Nanobody variants against a DUF6801 domain-containing protein

The target was a DUF6801 domain-containing protein from Amycolatopsis: MGFRRFLTASTATVLVLAGTAGPARAATTYDTPPGGVLYNCTFPGVGPQPVTAVAEFTGPDGVAAGSTFPITGISGTIYLGTTTRNLMRALGYDGVRGTGMVPVTASNATLDSSTGGTIPEQYWPPLTGTIGFAAGSESFVAGGPGVIVFGTGTPFSLTLQFHRAPNNTWTTAWVSSCTLKVTSPAQNTLFSPDLLVT

The starting nanobody, numbered sequentially along its chain, was: EVQLVESGGGVVQPGGSLRLSCAASGFTFGDQFDYWYRQAAGIERELIATIFLGDDKDYVDSVKGRFTISRDNSENTMYLQMNSLRAEDTGLYYCARERIRGRGKRYWGQGTLVTVSS

Predicted complex (target, then binder):
């Protein structure tokens, strides 16, 4: 028996801390769907441009109802479209850094906290243009027995600086605003697998 | 056991044409980025052509207008049509394919040699 007994405690007279001390549950990797998730994001010199976002994170392979649990290692890549890549190339931009991530949402759970993500200093070989983010973490309070289904969040922002290759300098910060692209039929925005709640 | 195998390389005179193919085996791709790289002697391998989602294609300036990247997902194959070949196009040509999910995984071919000489 490795489950923590449940429960939040907000009232000392009625609720008792549920607790189990058991073996750590195995971790699993949660991934966005094949082909990623489509967003429109703003960039310098152009309006909203299509991007493809992929993400993954580590989480438990099961949780107790009412328990607080983290997901960690939220990381991924936002792939820039041709118009944005061509503009970045024409401006002499060959890299990016900053903060942000694609946020993770959850059904049958309540978001407790988020650290946000980082965008480490990174550089673009010719014909490429990506924004890799990493080191994100979120915490949730699980709902009742069943499953938690994770999804990609909208809207979100990235705070970006771009590297100027010709003189080895960085731009000032730019806020990229991203919203989920509406598609027909509606796109799949859900991570796989689901998280079991018992 | 995913493998990519290039074919179609060979010796050609300047101004000639070649069509390179890259066939995948061990896995069927559907939602991927496709790449061609080339490597001349003494130079690092460089990306020269791409296909992104939605058949969004891009090329380096030195091949734009002369080379065409394409793919046929029903045949699990991608192509590079190379026209108006020049001596400086001589090199080893590699295909690469990248699955778009979670952390993308890139698969590489072993390369096919193109020699442009008179």
């Amino acid at each position: 028996m490795g489950f923590r007994r449940f429960l939040t405690a907000s009232t000392a007279t009625v609720l008792v801390l549920a607790g189990t001390a058991g073996p750590a549950r195995a971790a699993t990797t949660y991934d966005t769907p094949p082909g990623g998730v489509l967003y429109n994001c703003t960039f310098p010199g152009v309006g909203p441009q299509p991007v493809t976002a992929v993400a993954e994170f580590t989480g438990p392979d099961g949780v107790a109802a009412g328990s607080t649990f983290p997901i960690t290692g939220i990381s991924g890549t936002i792939y820039l479209g041709t118009t944005t890549r061509n503009l970045m190339r024409a401006l002499g931009y060959d890299g990016v850094r900053g903060t942000g991530m694609v946020p993770v949402t959850a059904s049958n759970a309540t978001l407790d906290s988020s650290t946000g993500g980082t965008i480490p200093e990174q550089y673009w070989p010719p014909l490429t243009g990506t924004i890799g983010f990493a080191a994100g973490s979120e915490s949730f309070v699980a709902g009742g027995p069943g499953v938690i289904v994770f999804g990609t969040g909208t809207p979100f922002s990235l705070t970006l600086q771009f590297h100027r290759a010709p003189n080895n300098t960085w731009t000032t910060a730019w806020v990229s605003s991203c919203t989920l692209k509406v598609t027909s039929p509606a796109q799949n925005t859900l991570f796989s697998p689901d998280l079991l709640v018992t | 056991e995913v493998q990519l195998v290039e074919s179609g390389g060979g010796v050609v005179q300047p101004g000639g044409s070649l069509r390179l193919s890259c066939a995948a085996s061990g896995f069927t791709f559907g939602d991927q980025f496709d790449y061609w790289y080339r490597q001349a002697a003494g130079i690092e391998r460089e990306l020269i052509a791409t296909i992104f989602l939605g058949d969004d294609k891009d090329y380096v300036d030195s091949v734009k207008g002369r080379f065409t990247i394409s793919r046929d997902n029903s045949e699990n194959t991608m192509y590079l049509q190379m026209n108006s070949l020049r001596a400086e196009d001589t090199g080893l040509y590699y295909c690469a394919r990248e699955r778009i999910r979670g952390r993308g995984k890139r698969y590489w071919g072993q390369g096919t040699l193109v020699t442009v000489s008179s």

All structures and binding outcomes here were predicted by computation, and none was measured.

Round 1 changed binder Gly102 to Arg and Arg103 to Pro, both in CDR3. The glycine had grazed target Asp31, Thr32, Val54, Ala55 and Glu56, while the arginine had packed against Glu56 and formed a salt bridge with it. Predicted affinity decreased, leaving the starting design as the incumbent. No reliable pose emerged, and the effects of the mutations could not be separated.

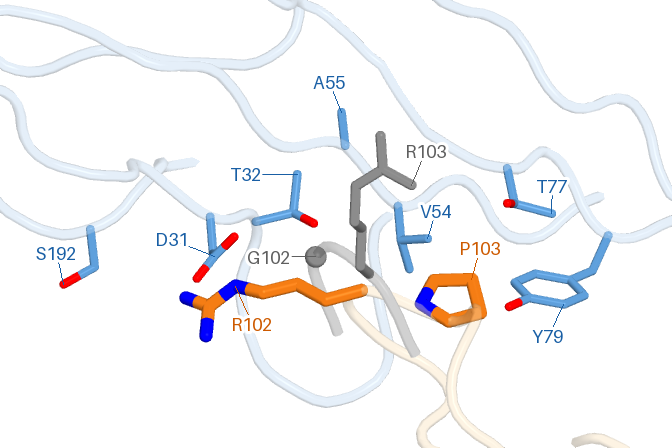
Gly102 to Arg and Arg103 to Pro overlaid on the earlier pose, with old side chains gray, new ones orange and target residues, including Asp31 and Val54, blue. Only one of the repeated predictions is pictured each time, with dashes for its possible hydrogen bonds; a bond that most other predictions lack is treated as absent in the text.

Round 2 combined Asp58 to Gln in CDR2 with Gly102 to Trp. Asp58 had paired with target Arg89 and rested against Leu127, while Gly102 had made only glancing contact. The result was a large predicted loss. The complex could not be placed reliably; lost charge, added bulk or both may have been responsible.

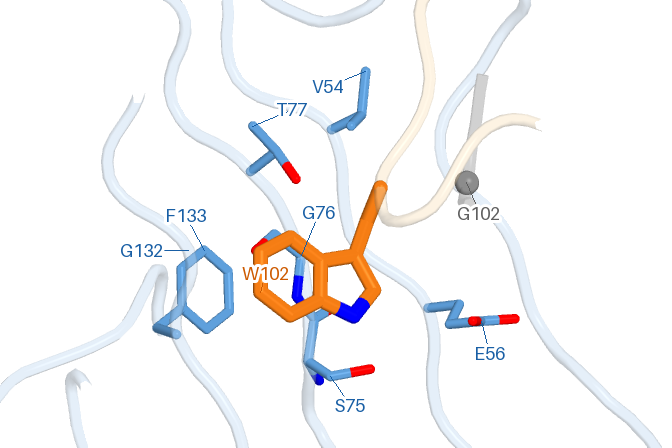
Gly102 to Trp overlaid on the earlier pose, near target Val54, Glu56 and Thr77.

Round 3 changed Tyr59 to Phe, at a CDR2 position that brushed target Leu127, and the lightly contacting Gly102 to Val. Predicted affinity was about the same, and the incumbent stayed. Phe59 remained peripheral, while Val102 packed against target Val54, Ala55, Glu56 and Gly76. Losses elsewhere may have offset this: binder Asp31, Glu98 and Arg101 gave up contacts with target Gly35, Tyr79 and Pro34, respectively.

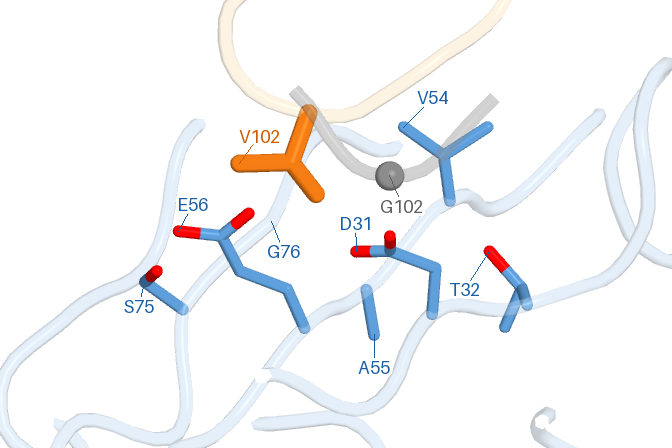
Gly102 to Val, with target Val54, Ala55, Glu56 and Gly76.

Round 4 tested Arg103 to Pro alone, replacing the salt-bridge partner of target Glu56. Predicted affinity fell sharply, and no dependable pose was found. Proline has neither a positive charge nor a backbone NH, and it restricts the backbone, so it may have distorted CDR3 as well as removing the charge pair.

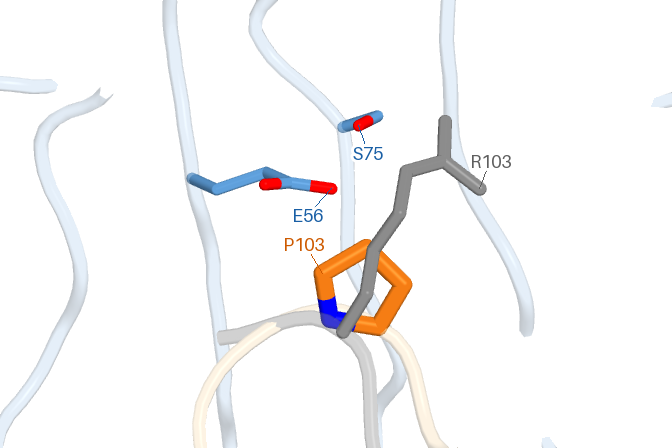
Arg103 to Pro overlaid on the earlier pose, beside target Glu56 and Ser75.

Round 5 changed Ile100 to Leu in CDR3. The isoleucine had lain against target Gly35, their backbones joined by a hydrogen bond. Predicted affinity increased, and this variant became the incumbent. Leu100 kept those contacts and also reached target Tyr79. Binder Arg101 gained contacts with target Asp31 and Ser192, and Gly102 formed a backbone hydrogen bond with target Ala55. Moving the side-chain branch away from the backbone probably let the loop settle more closely.

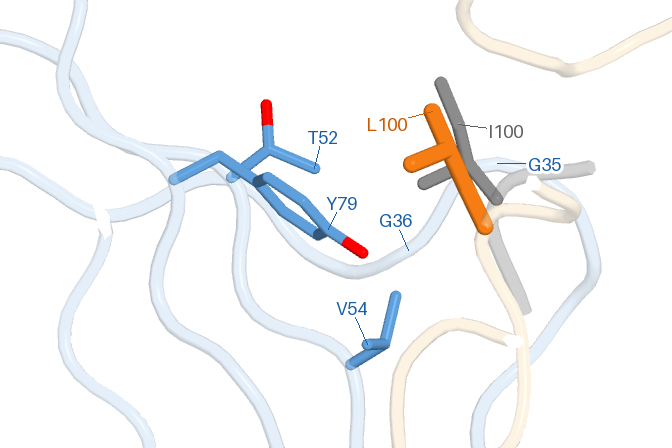
Ile100 to Leu, with target Gly35, Val54 and Tyr79.

Round 6 paired Asp56 to Asn in CDR2 with Leu100 to Phe. Asp56 had hydrogen-bonded to target Thr82, and Leu100 had touched target Gly35 and Tyr79. The modelled interaction got much weaker, with no trustworthy pose. The ring may have been too bulky, but the loss of charge at binder position 56 could also have contributed.

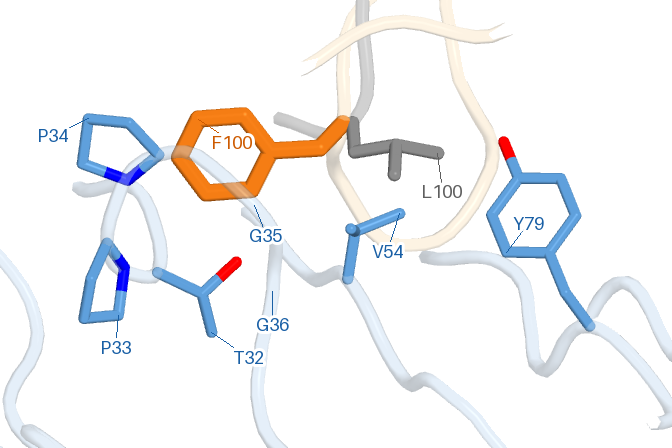
Leu100 to Phe overlaid on the earlier pose, near target Gly35, Val54 and Tyr79.

Round 7 changed Gly102 to Phe and Arg103 to Ile. The glycine had bonded to the backbone of target Ala55; the arginine had lain along target Glu56, Ser75 and Gly76, with a backbone hydrogen bond to Thr77. A large predicted loss followed. The pose was uncertain, though bulky hydrophobic residues plausibly suited this largely polar strand surface poorly.

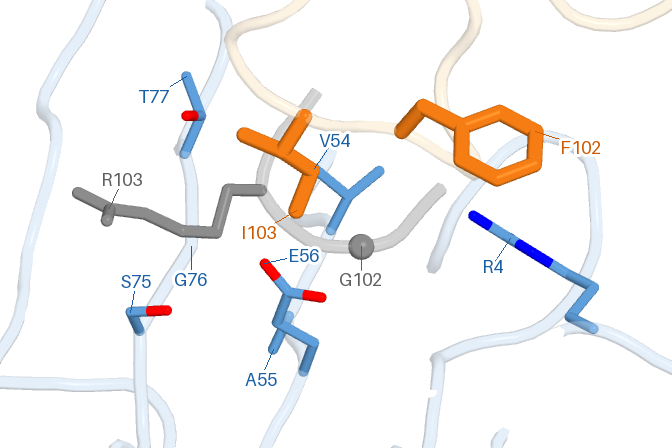
Gly102 to Phe and Arg103 to Ile, with target Ala55, Glu56, Ser75 and Thr77.

Round 8 changed Arg101 to Ser in CDR3. The arginine had packed against target Asp31, formed a salt bridge with it and hydrogen-bonded to Ser192. Predicted affinity fell. Serine only skimmed target Asp31 and Thr32, and the binder's own Asp31 lost its packing against target Pro34 and Gly35. Despite new contacts at binder Asp56 and Leu100, the short side chain probably left too much surface uncovered.

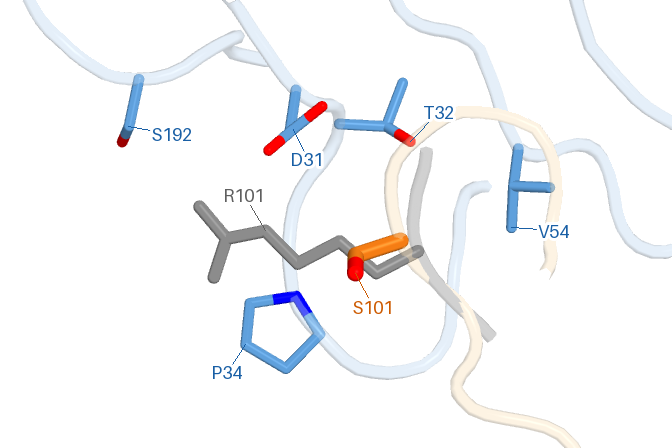
Arg101 to Ser, with target Asp31, Thr32, Pro34 and Ser192.

Round 9 changed Leu100 to Gln, replacing the side chain that lay against target Gly35 and Tyr79. Predicted affinity decreased greatly, and the binder had no reliable placement. A polar amide was probably costly to bury where leucine had provided nonpolar packing.

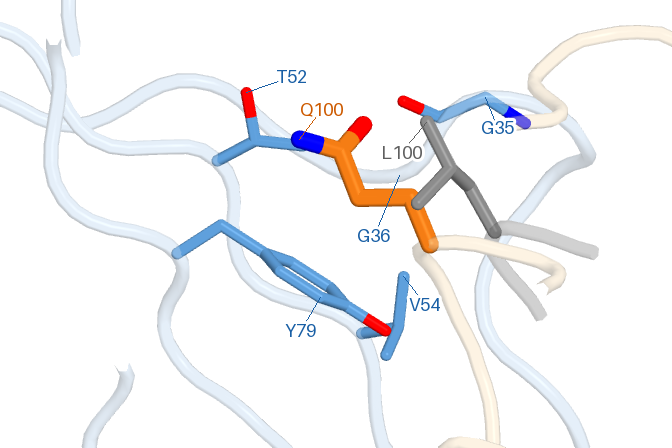
Leu100 to Gln overlaid on the earlier pose, near target Gly35, Val54 and Tyr79.

Round 10 changed Phe52 to Asp in CDR2, where the ring had leaned on Arg85 in a target helix. Predicted affinity rose sharply, and Asp52 joined Leu100 in the incumbent. The aspartate only grazed target Thr82; binder Leu100 gained packing against target Val54, while Asp56 lost its hydrogen bond to Thr82. These contacts did not explain the size of the gain, although an acid near the positive Arg85 may have helped electrostatically.

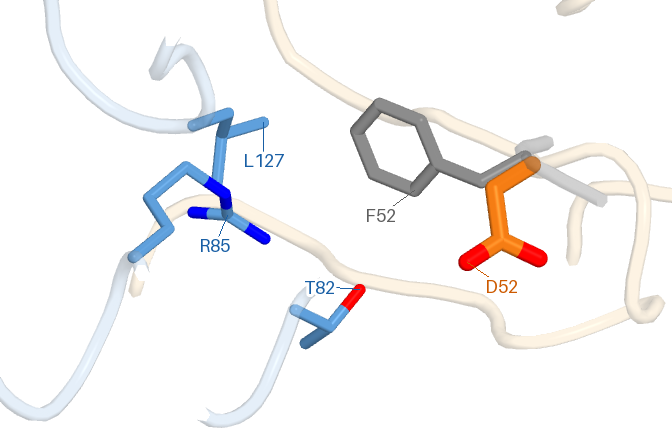
Phe52 to Asp, with target Thr82, Arg85 and Leu127.

Round 11 changed Asp58 to Leu. In this incumbent, the aspartate had formed a salt bridge with target Arg85 and touched Leu127. The modelled interaction became far weaker. Leucine packed against target Thr82, Arg85 and Leu127, but binder Asp31, Leu100 and Arg101 lost contacts elsewhere. Nonpolar packing apparently could not replace an acid beside this positively charged helix.

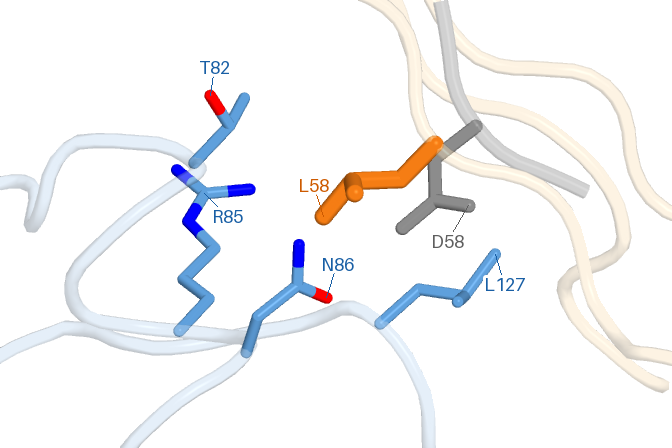
Asp58 to Leu, with target Thr82, Arg85, Asn86 and Leu127.

Round 12 changed Glu98 to Leu in CDR3. The glutamate had both packed against target Tyr79 and hydrogen-bonded to it. Predicted affinity decreased. Leucine preserved only the packing, which suggested that the hydrogen bond was a useful part of this contact.

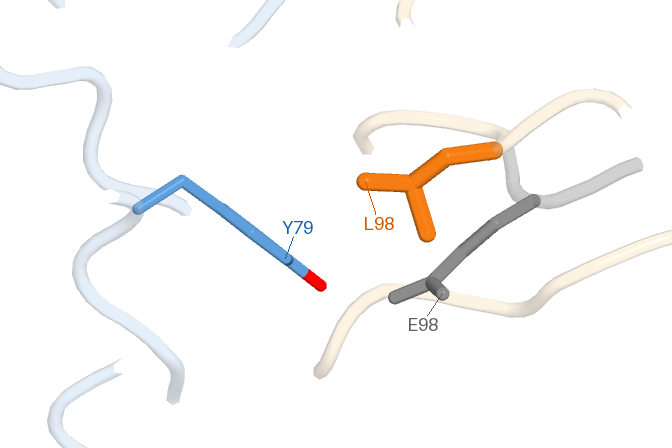
Glu98 to Leu, beside target Tyr79.

Round 13 changed Leu100 to Asn, at a position that by then touched target Gly35, Val54 and Tyr79. The predicted loss was large, and no convincing pose remained. Asparagine resembles leucine in shape but is polar, so, as with glutamine, the likely cause was lost hydrophobic packing.

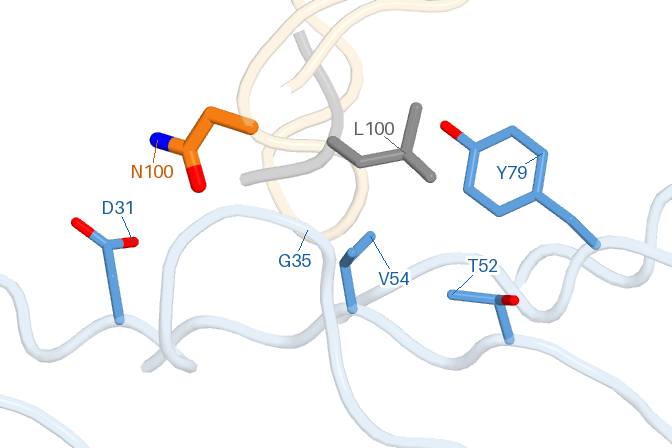
Leu100 to Asn overlaid on the earlier pose, near target Gly35, Val54 and Tyr79.

Round 14 combined Tyr59 to Trp with Gly102 to Val. Tyr59 had brushed target Leu127, and Gly102 had held its backbone bond to target Ala55. Predicted affinity fell steeply. Trp59 stayed peripheral, while Val102 lost that bond and merely grazed target Glu56. The binder gained contacts along the target helix, but Leu100 left target Val54 and Arg101 left target Asp31. Valine had been tolerated in round 3, before the Ala55 bond formed, so it may have disturbed the newly seated loop; an effect of Trp59 could not be excluded.

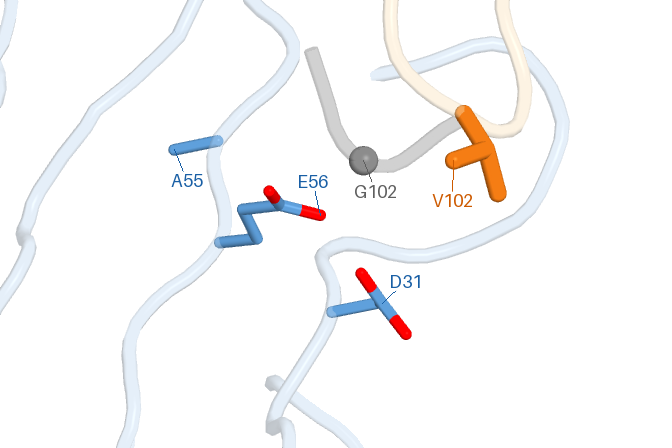
Gly102 to Val, with target Asp31, Ala55 and Glu56.

Round 15 changed Gly30 to Ser in CDR1 and Arg101 to Tyr. Gly30 had made no lasting contact, whereas Arg101 had packed against target Asp31 and Pro34, with a salt bridge to the former and a hydrogen bond to Ser192. The modelled interaction got stronger, and both mutations entered the incumbent. Tyr101 lay against target Asp31, Pro33 and Pro34, and binder Phe33 gained contact with target Arg85. Aromatic packing on prolines was a plausible cause, though Ser30, still without a stable contact, was never tested separately.

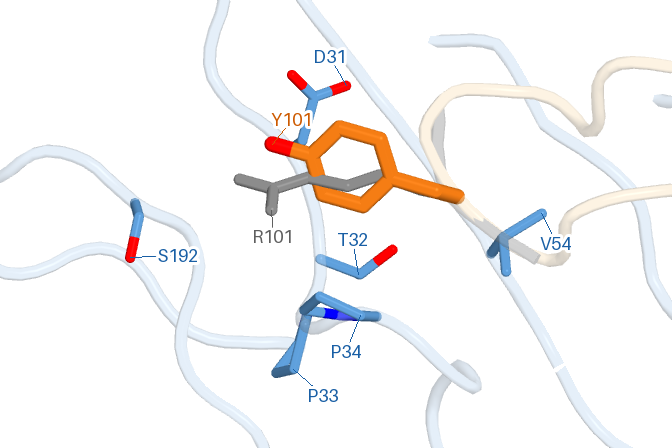
Arg101 to Tyr, with target Asp31, Pro33 and Pro34.

Round 16 tested Gly102 to Arg alone, at the residue bonded to the backbone of target Ala55. The outcome was a predicted loss. Arginine kept that bond and added packing and a salt bridge with target Asp31, so the contacts did not account for the result. The loop may have favored a backbone shape that glycine adopts more easily.

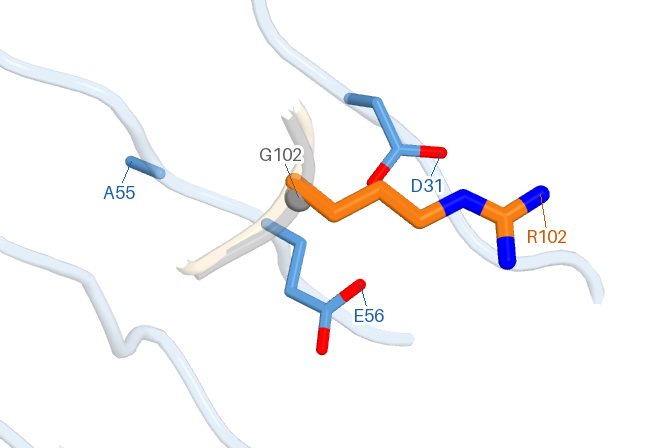
Gly102 to Arg, with target Asp31, Ala55 and Glu56.

Round 17 paired Phe33 to Leu in CDR1 with Asp56 to His. Phe33 had touched target Tyr79 and Arg85, and Asp56 had rested against target Thr82. Predicted affinity decreased, and the incumbent stayed. Leu33 reached only Tyr79, His56 still touched Thr82, and binder Asp58 gained a salt bridge with Arg85. Either the missing phenyl ring or the loss of an acid near the helix could have been responsible.

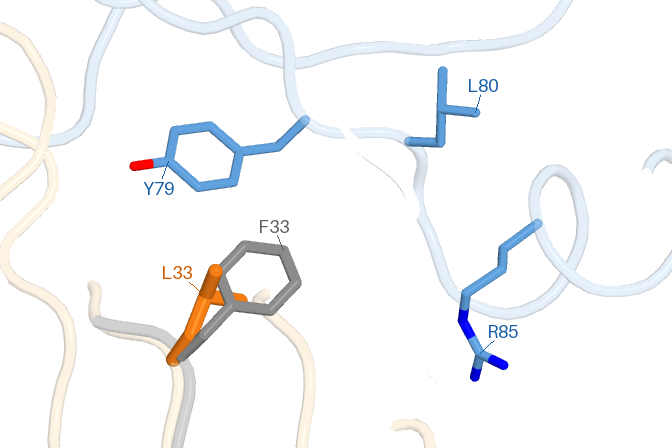
Phe33 to Leu, with target Tyr79, Leu80 and Arg85.

The best design overall carried Gly30 to Ser, Phe52 to Asp, Ile100 to Leu and Arg101 to Tyr. It had a confidently modelled interface and a large predicted gain over the start. Its sequence was: EVQLVESGGGVVQPGGSLRLSCAASGFTFSDQFDYWYRQAAGIERELIATIDLGDDKDYVDSVKGRFTISRDNSENTMYLQMNSLRAEDTGLYYCARERLYGRGKRYWGQGTLVTVSS

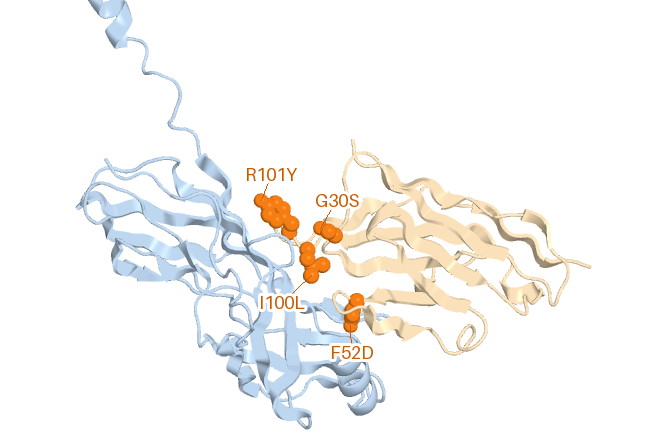
The whole final complex, with the target pale blue, the binder pale orange and side chains that differ from the start as orange spheres.

The predictions favored a binder whose CDR3 fitted closely against the target's strands and neighboring loop. Binder position 100 did best with leucine, packed against target Gly35, Thr52, Val54 and Tyr79. Position 101 favored a large side chain, with tyrosine covering target Asp31, Pro33 and Pro34 in the best design. Glycine suited position 102, bonded to the backbone of target Ala55. On either side, binder Glu98 supplied a hydrogen bond to target Tyr79, and Arg103 a salt bridge to target Glu56.

Facing the target helix that bears Arg85 and Arg89, the predictions favored an acidic CDR2. In the final model, binder Asp52 hydrogen-bonded to target Thr82 and Asp58 to target Asn86, while binder Leu47, Thr50, Asp58 and Val60 packed around target Leu127. Keeping binder Phe33 and Asp56 was supported only by paired mutations. The changes to avoid, by predicted affinity, were polar amides at binder position 100, serine at 101, bulk at 102, proline at 103, and leucine in place of the acids at 58 and 98.